# Side-chain swaps in a minibinder against an ADF-H domain-containing protein

The target is an ADF-H domain-containing protein from Pyronemataceae.

Target sequence: MSSSGVTLPLSQEALEALSLMRAGGFVNLVQLAINMEKETIELAGASTSAIRDFTHVIADDSPRFSFFVFKRELPDVPVFIYTCPPDSKIKEKMLYASCRASVVAQVEQECGLRISRKLEATNPEEIGEAQLIEELHPKKIEKVSFARPKRPGRR

Starting binder sequence: QKEEEEELERLVRIAFLVLIILKNMPNIKEERIEKELIEKLGLTKEKAKYLVKLAIKIVKGGFKDQDEAYKIFKKRIRKAFFKKNQ

Predicted complex (target, then binder):
């Protein structure tokens, strides 16, 4: 099943925030949101968040493409997090899902971030420190916290 | 010249980024943002200090939308650093 390839441009402000994050600045959590009217991906948030607290900063009332960097690991570990609350509008859900792959590609190409893992949740609180560590060392954490479909394409 | 226009536009984008940072972290110290702009984004001390103070003023004074904030940033930054076009 191929991903749909909708590409919306990132705003220049979003690129600046991601560049600051790539440079190792104090901004380690960047949130992006689709502006449905302008059909652009815009900067929705930029903050410093601890690994145990960042899920409280990610908006939980609308979808977000979030980029989070572990400040205490060497080298830094940039993580892409897609959150989509279940009560989001159907058009939003479809557009965010369609843009997901291209957003990551644009960030890697234009900002030089190398995304090491990609996570998805309906609610930001579902993403915990253990889940982030599991993606680094999968044999350490068993995936039991969320009702995901069986083993998405490990092939 | 196009180089000056590109620098102006970049400073405006950075000012907007500072505005978002201030809204998300209202207790952050001005000096911390200034230092980051200098060390990570390569701004001069004068430009970094000016952008942070301008963004604080805009956050405190309020604005209707991001387009309005952008226009204010562009007008003020051009006057402060690019006056030779007048």
């Amino acid at each position: 099943m191929s991903s749909s390839g909708v590409t919306l441009p990132l705003s220049q402000e979003a690129l600046e925030a991601l560049s600051l994050m790539r440079a190792g600045g104090f901004v380690n959590l960047v949130q992006l949101a689709i502006n449905m009217e302008k059909e652009t991906i815009e900067l929705a948030g930029a903050s410093t968040s601890a690994i145990r607290d960042f899920t409280h900063v990610i908006a939980d009332d609308s979808p977000r493409f979030s980029f989070f960097v572990f400040k205490r690991e060497l080298p830094d570990v940039p993580v892409f997090i897609y959150t989509c609350p279940p009560d989001s509008k159907i058009k939003e859900k479809m557009l965010y899902a369609s843009c997901r792959a291209s957003v990551v590609a644009q960030v890697e190409q234009e900002c030089g971030l190398r995304i090491s893992r990609k996570l998805e949740a309906t609610n930001p609180e579902e993403i915990g420190e253990a889940q982030l560590i599991e993606e680094l060392h999968p044999k350490k954490i068993e995936k039991v916290s969320f009702a995901r479909p069986k083993r998405p394409g490990r092939r | 010249q196009k180089e000056e226009e590109e620098e102006l536009e970049r400073l405006v984008r950075i000012a907007f980024l500072v505005l978002i940072i201030l809204k998300n972290m209202p207790n952050i110290k001005e000096e911390r943002i200034e230092k980051e702009l200098i060390e990570k984004l390569g701004l001069t001390k004068e430009k970094a200090k000016y952008l942070v103070k301008l963004a604080i003023k805009i956050v405190k004074g309020g604005f209707k939308d991001q387009d309005e904030a952008y226009k204010i940033f562009k007008k003020r930054i051009r006057k402060a650093f690019f006056k030779k076009n007048q």

All structures here are predictions, and every effect on binding is judged from those models rather than measured.

## 1. R32A

The binder swap R32A ranks about level with the starting design, which remains the parent. R32, in helix 2, rests against the target's F26, whereas alanine only grazes the ring. That contact seems dispensable, perhaps because several other binder residues also surround F26.

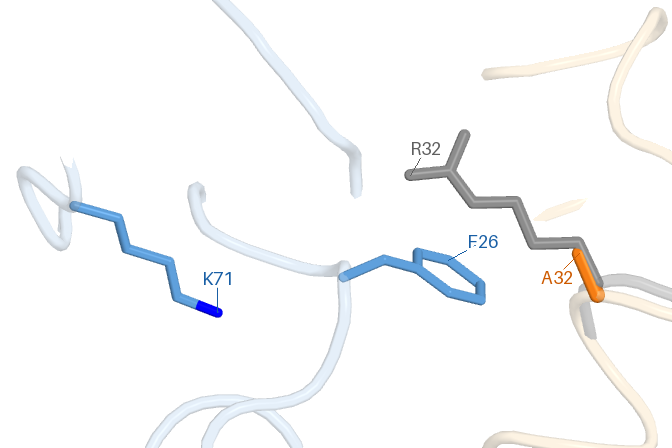
R32A near target F26 and K71, with the old side chain in gray, the new one in orange and target residues in blue. The close-ups each come from a single predicted structure, whose polar contacts are dashed; some don't hold up in repeat predictions, and the text doesn't count them.

## 2. Q66R

With Q66R the design ranks better and becomes the parent. From helix 4, the glutamine only brushes the target's E42 and L43. Arginine lies against E42 and forms a salt bridge with target E13. It also comes close to the positive target K38, and binder R13 loses its packing against target E16, but placing a long, positive side chain among glutamates appears to outweigh both costs.

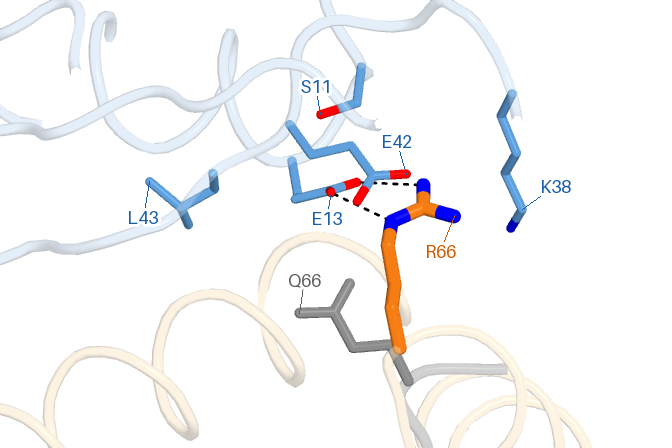
Q66R with target S11, E13, K38, E42 and L43.

## 3. E36I

E36I ranks far worse and is dropped. The binder's E36, in helix 2, sits against target L20, G25 and F26 and hydrogen-bonds to the F26 backbone. Isoleucine still reaches L20 and F26, but it loses G25 and has no polar side-chain atom to make that bond. Binder I14 also parts from target E16. The likely lesson is that this largely hydrophobic patch includes a backbone group that needs a polar partner.

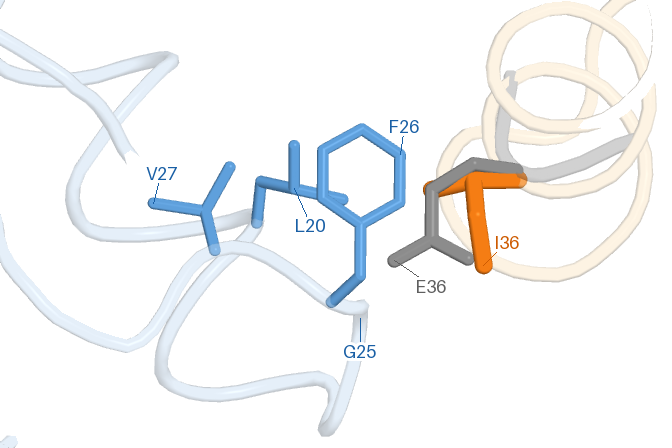
E36I beside target L20, G25, F26 and V27.

## 4. M25I

The M25I design ranks worse than the parent. From the loop after binder helix 1, methionine spans the target's F26, S47 and T48. The shorter, branched isoleucine keeps F26 and S47 but misses T48, which suggests that reach matters. More distant shifts may contribute: binder Y70 loses target E13 and binder I14 loses target E16, although binder R13 settles back against E16.

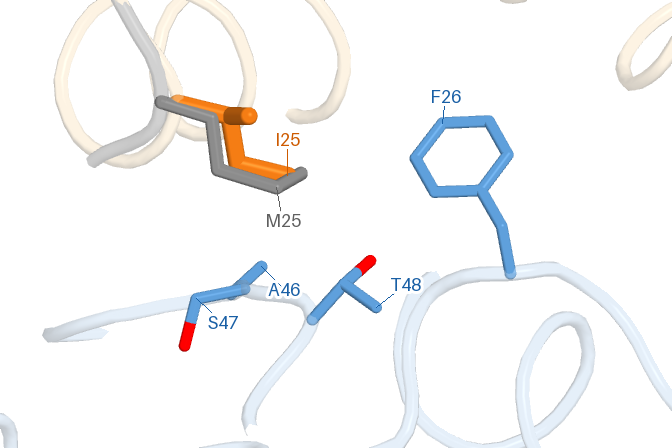
M25I with target F26, A46, S47 and T48.

## 5. M25V

Valine at the same position, M25V, ranks far worse, so methionine stays. Of the target residues that methionine touches, valine keeps only S47, giving up both F26 and T48. Read alongside isoleucine, this suggests that the penalty grows as the side chain covers less of this surface.

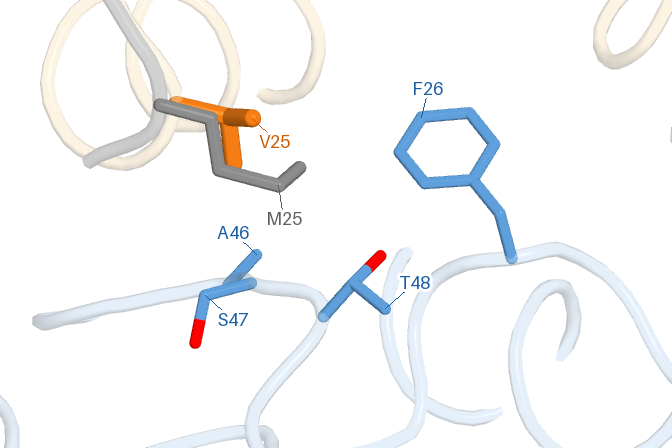
M25V with target F26, A46, S47 and T48.

## 6. I28L

I28L leaves the ranking essentially unchanged, and the parent keeps isoleucine. This binder loop residue leans on the target's F26 in either form. The two side chains are equal in size and similarly hydrophobic, and the position of the branch seems to matter little here.

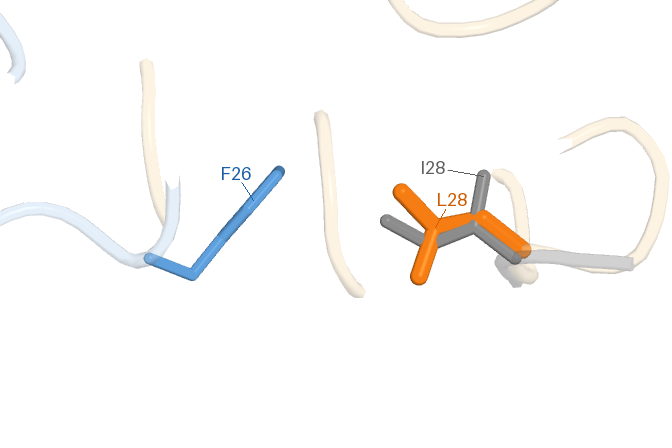
I28L next to target F26.

## 7. Y70N

The design with Y70N ranks on a par with the parent and is not carried forward. Tyrosine, in binder helix 4, both lies against the target's E13 and hydrogen-bonds to it. Asparagine retains only the hydrogen bond, so the ring apparently adds little. Since both residues make the bond, its own value goes untested.

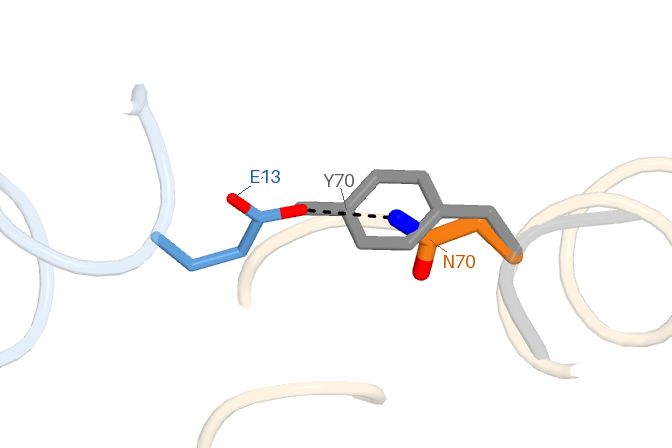
Y70N next to target E13.

## 8. K40S

K40S ranks worse, and lysine is retained. Extending from binder helix 2, K40 runs along target L20, A23, G24 and G25 and donates a hydrogen bond to the A23 backbone. Serine makes only glancing contact and loses the bond. Lysine probably suits this end of a target helix because its methylene groups cover the surface while its amine reaches a backbone carbonyl.

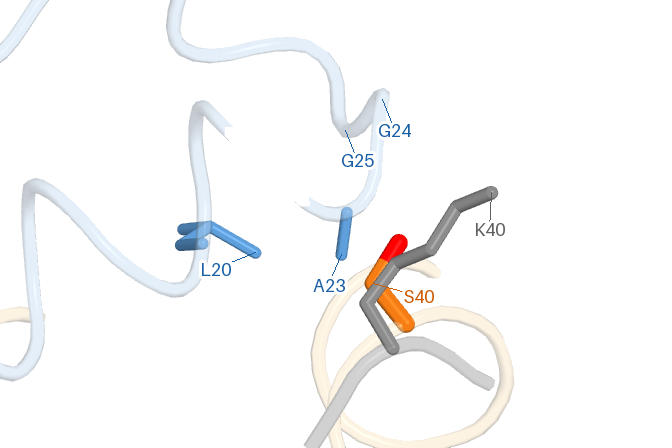
K40S with target L20, A23, G24 and G25.

## 9. N24T

Swapping in threonine, N24T, makes no real difference to the ranking, so the parent stands. N24, in binder helix 1, meets the target strand at G45 and A46 and hydrogen-bonds to the A46 backbone. Threonine preserves all of this and adds contact with target S47, while binder I20 slips off A46 and binder R66 moves away from target K38. Either small polar residue seems able to serve this strand.

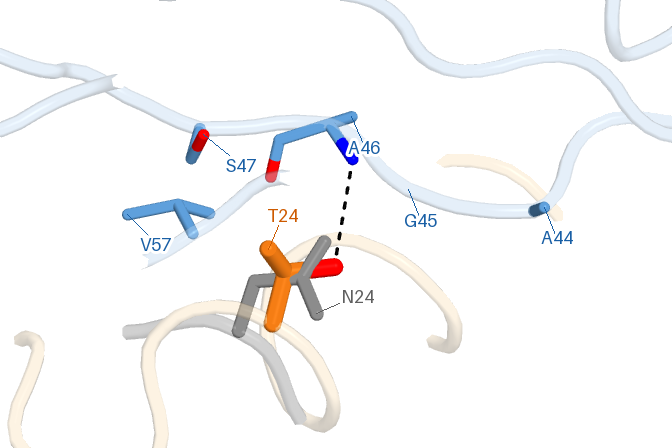
N24T with target A44, G45, A46, S47 and V57.

## 10. I33H

With I33H the design ranks worse and is set aside. At this position in binder helix 2, isoleucine and histidine alike hardly reach the target's F26, so the contacts do not explain the result. An effect on the binder's own packing is possible, but that is conjecture.

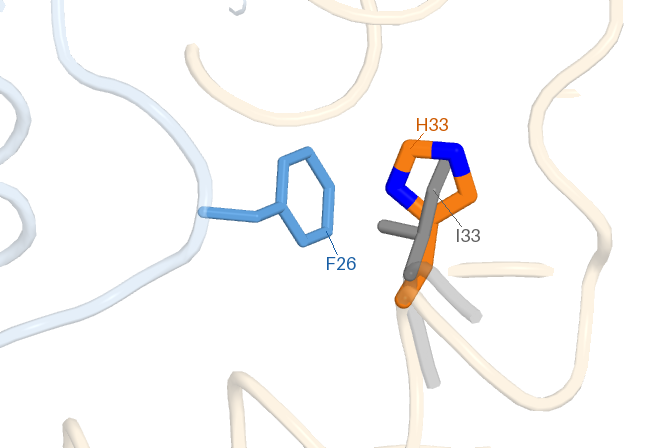
I33H near target F26.

## 11. R66A

Trimming the arginine to alanine, R66A, gives a design that ranks worse, and R66 stays. Alanine has no persistent contact with the target, so the salt bridge to E13 and the contact with E42 disappear. Binder Y70 also lets go of target E13, and binder I14 of target E16. Removing the like charge near target K38 evidently does not compensate, which supports the idea that Q66R helps through what arginine adds.

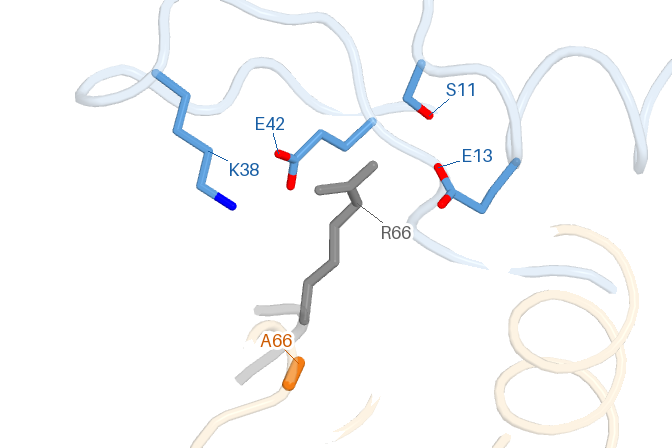
R66A with target S11, E13, K38 and E42.

## 12. I20M

I20M ranks worse and is not adopted. Isoleucine, in binder helix 1, covers L43, G45 and A46 on the target strand. Methionine holds L43 and G45 but loses A46, while binder L17 picks up target L20. A compact, branched side chain may fit this stretch better than a long, flexible one. The lost contact is unlikely to be the whole explanation, since I20 also leaves A46 in the N24T design without an overall penalty.

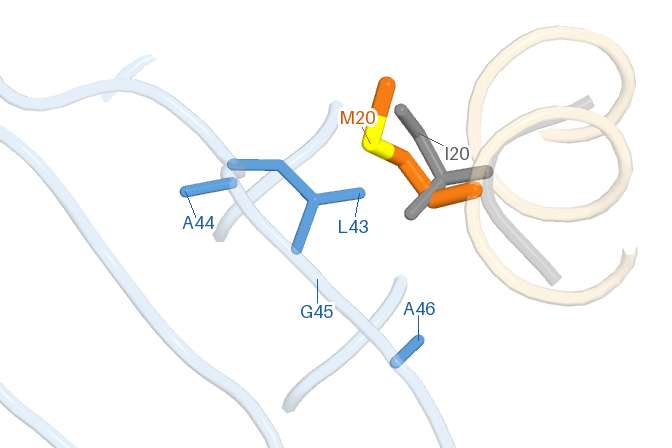
I20M along target L43, A44, G45 and A46.

## 13. N24H

The N24H design ranks worse, leaving asparagine in place. Histidine still touches the target's G45, but it loses A46 and hydrogen-bonds to the A44 backbone instead. Binder Y70 also loses its packing against target E13. Asparagine and threonine both engage A46 and rank alike, so the preference seems to be for a small polar side chain aligned with that particular backbone site.

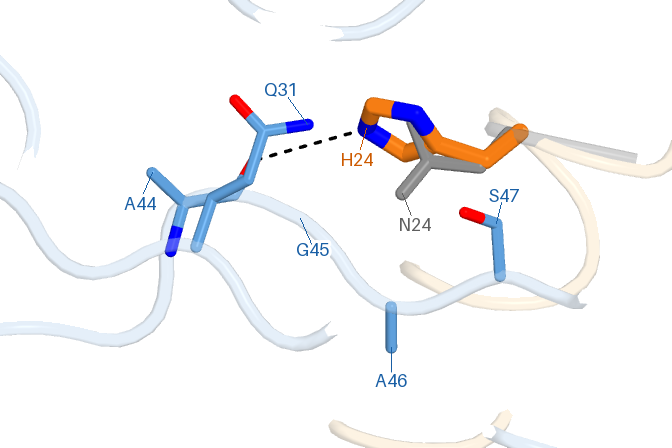
N24H with target Q31, A44, G45, A46 and S47.

## 14. L17V

L17V ranks better, and the new parent carries it together with Q66R. Leucine, in binder helix 1, contacts E16 and A17 on the target helix. Valine keeps both and adds target E13, despite being smaller. It is usually less favorable than leucine in a helix, so the gain plausibly comes from fit, with the shorter side chain nestling more easily between the two helices.

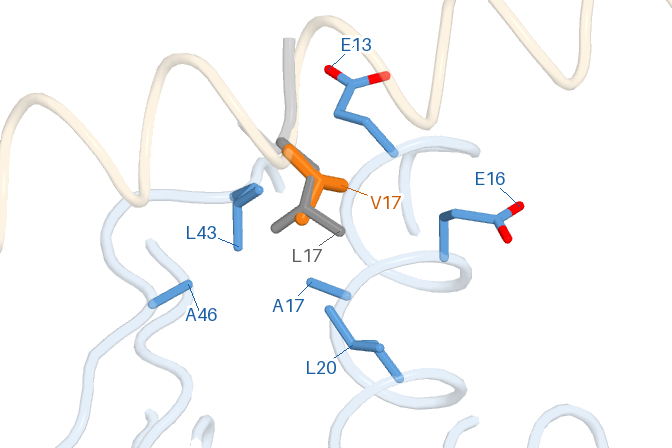
L17V with target E13, E16, A17, L20, L43 and A46.

## 15. F16R

Against this parent, F16R ranks worse and is discarded. The phenylalanine in binder helix 1 rests on the target's E13. Arginine keeps that contact and adds a salt bridge, while binder R10 pairs with target E16. However, binder V17 trades target E16 for L43, binder I21 loses target V27, and binder E36 loses its hydrogen bond to the target's F26 backbone. The new charge pairs seem to come at the price of poorer seating elsewhere.

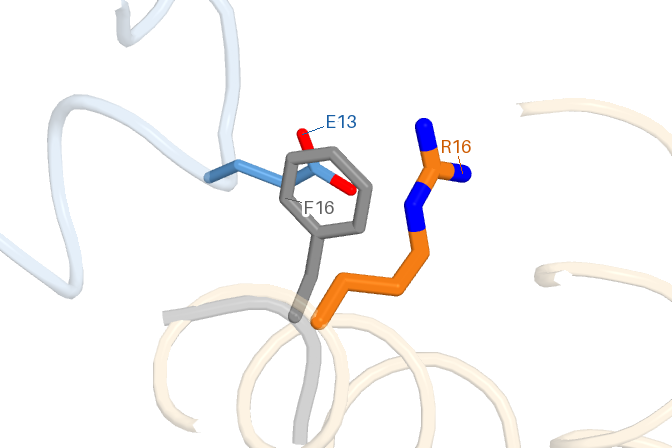
F16R next to target E13.

## 16. M25Q

The parent keeps its methionine when M25Q is tried, as the swap ranks worse. Glutamine has similar reach, touching the target's S47 and T48 and even hydrogen-bonding to the T48 backbone. It loses target F26, though, and a new contact between binder I33 and that ring does not make up the difference. Taken with isoleucine and valine, this implies that position 25 needs both length and a nonpolar character.

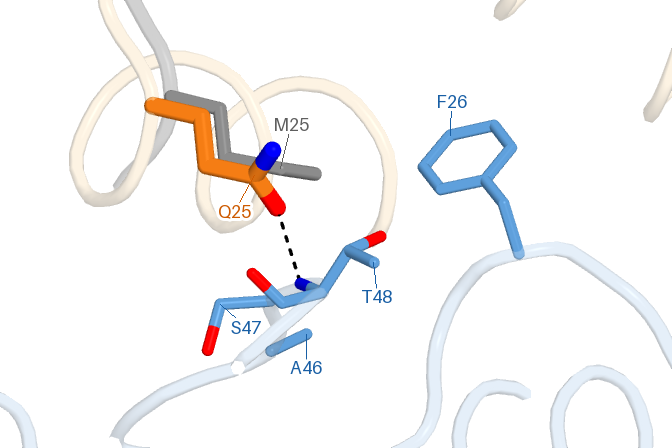
M25Q with target F26, A46, S47 and T48.

## 17. E36R

Reversing the charge with E36R produces a design that ranks far worse, so glutamate stays. Arginine still touches the target's F26, but it loses G25 and hydrogen-bonds to the backbone of L20 in place of F26. It also lies against L20 and the positively charged target R22, and binder K40 loses its packing against target A23. Repulsion may add to the damage, but isoleucine fares badly without any charge, which points to the lost F26 backbone bond and G25 contact as the shared cause.

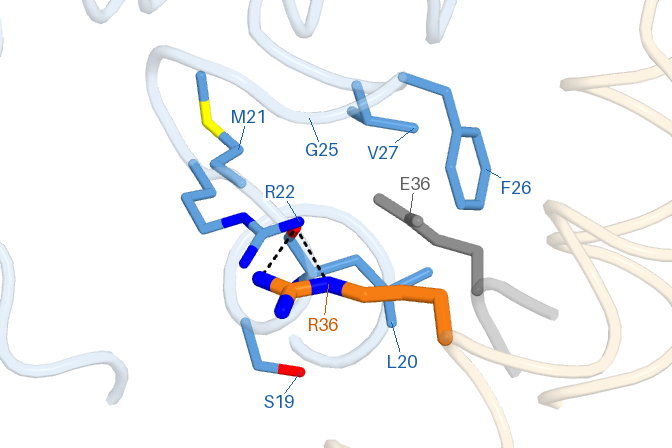
E36R with target residues including L20, R22, G25 and F26.

## The final design

The best design carries Q66R and L17V. It ranks far better than the start, and its interface is predicted with confidence.

Final binder sequence: QKEEEEELERLVRIAFVVLIILKNMPNIKEERIEKELIEKLGLTKEKAKYLVKLAIKIVKGGFKDRDEAYKIFKKRIRKAFFKKNQ

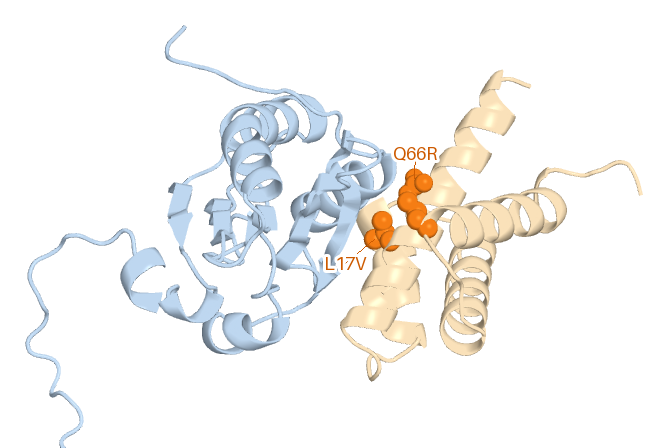
The final complex, with the target in pale blue, the binder in pale orange and the side chains changed by L17V and Q66R as orange spheres.

## What this target wants from a binder

Around the target's F26 loop, the predictions favor hydrophobic cover combined with polar partners for the backbone. Binder position 36 does best as glutamate, bonded to the F26 backbone, and position 25 as a long, nonpolar methionine stretching from target F26 to T48. The largest losses occur at these two positions. At binder position 40, a long lysine lying along target L20, A23 and G24 is preferred to serine.

Along the target strand from L43 to S47, the models favor isoleucine at binder position 20 and a small polar residue, asparagine or threonine, at 24 to bond with the A46 backbone. Against the acidic target helix bearing E13 and E16, they favor a compact valine at binder position 17, phenylalanine over arginine at 16, and an arginine at 66 that pairs with E13. The binder tolerates I28L, R32A and Y70N.

The predictions argue against shortening binder residues 25, 40 or 66, placing a polar side chain at 25, methionine at 20, histidine at 24 or 33, and isoleucine or arginine at 36. They also suggest judging any new salt bridge or hydrogen bond by what it displaces, especially around the target's F26.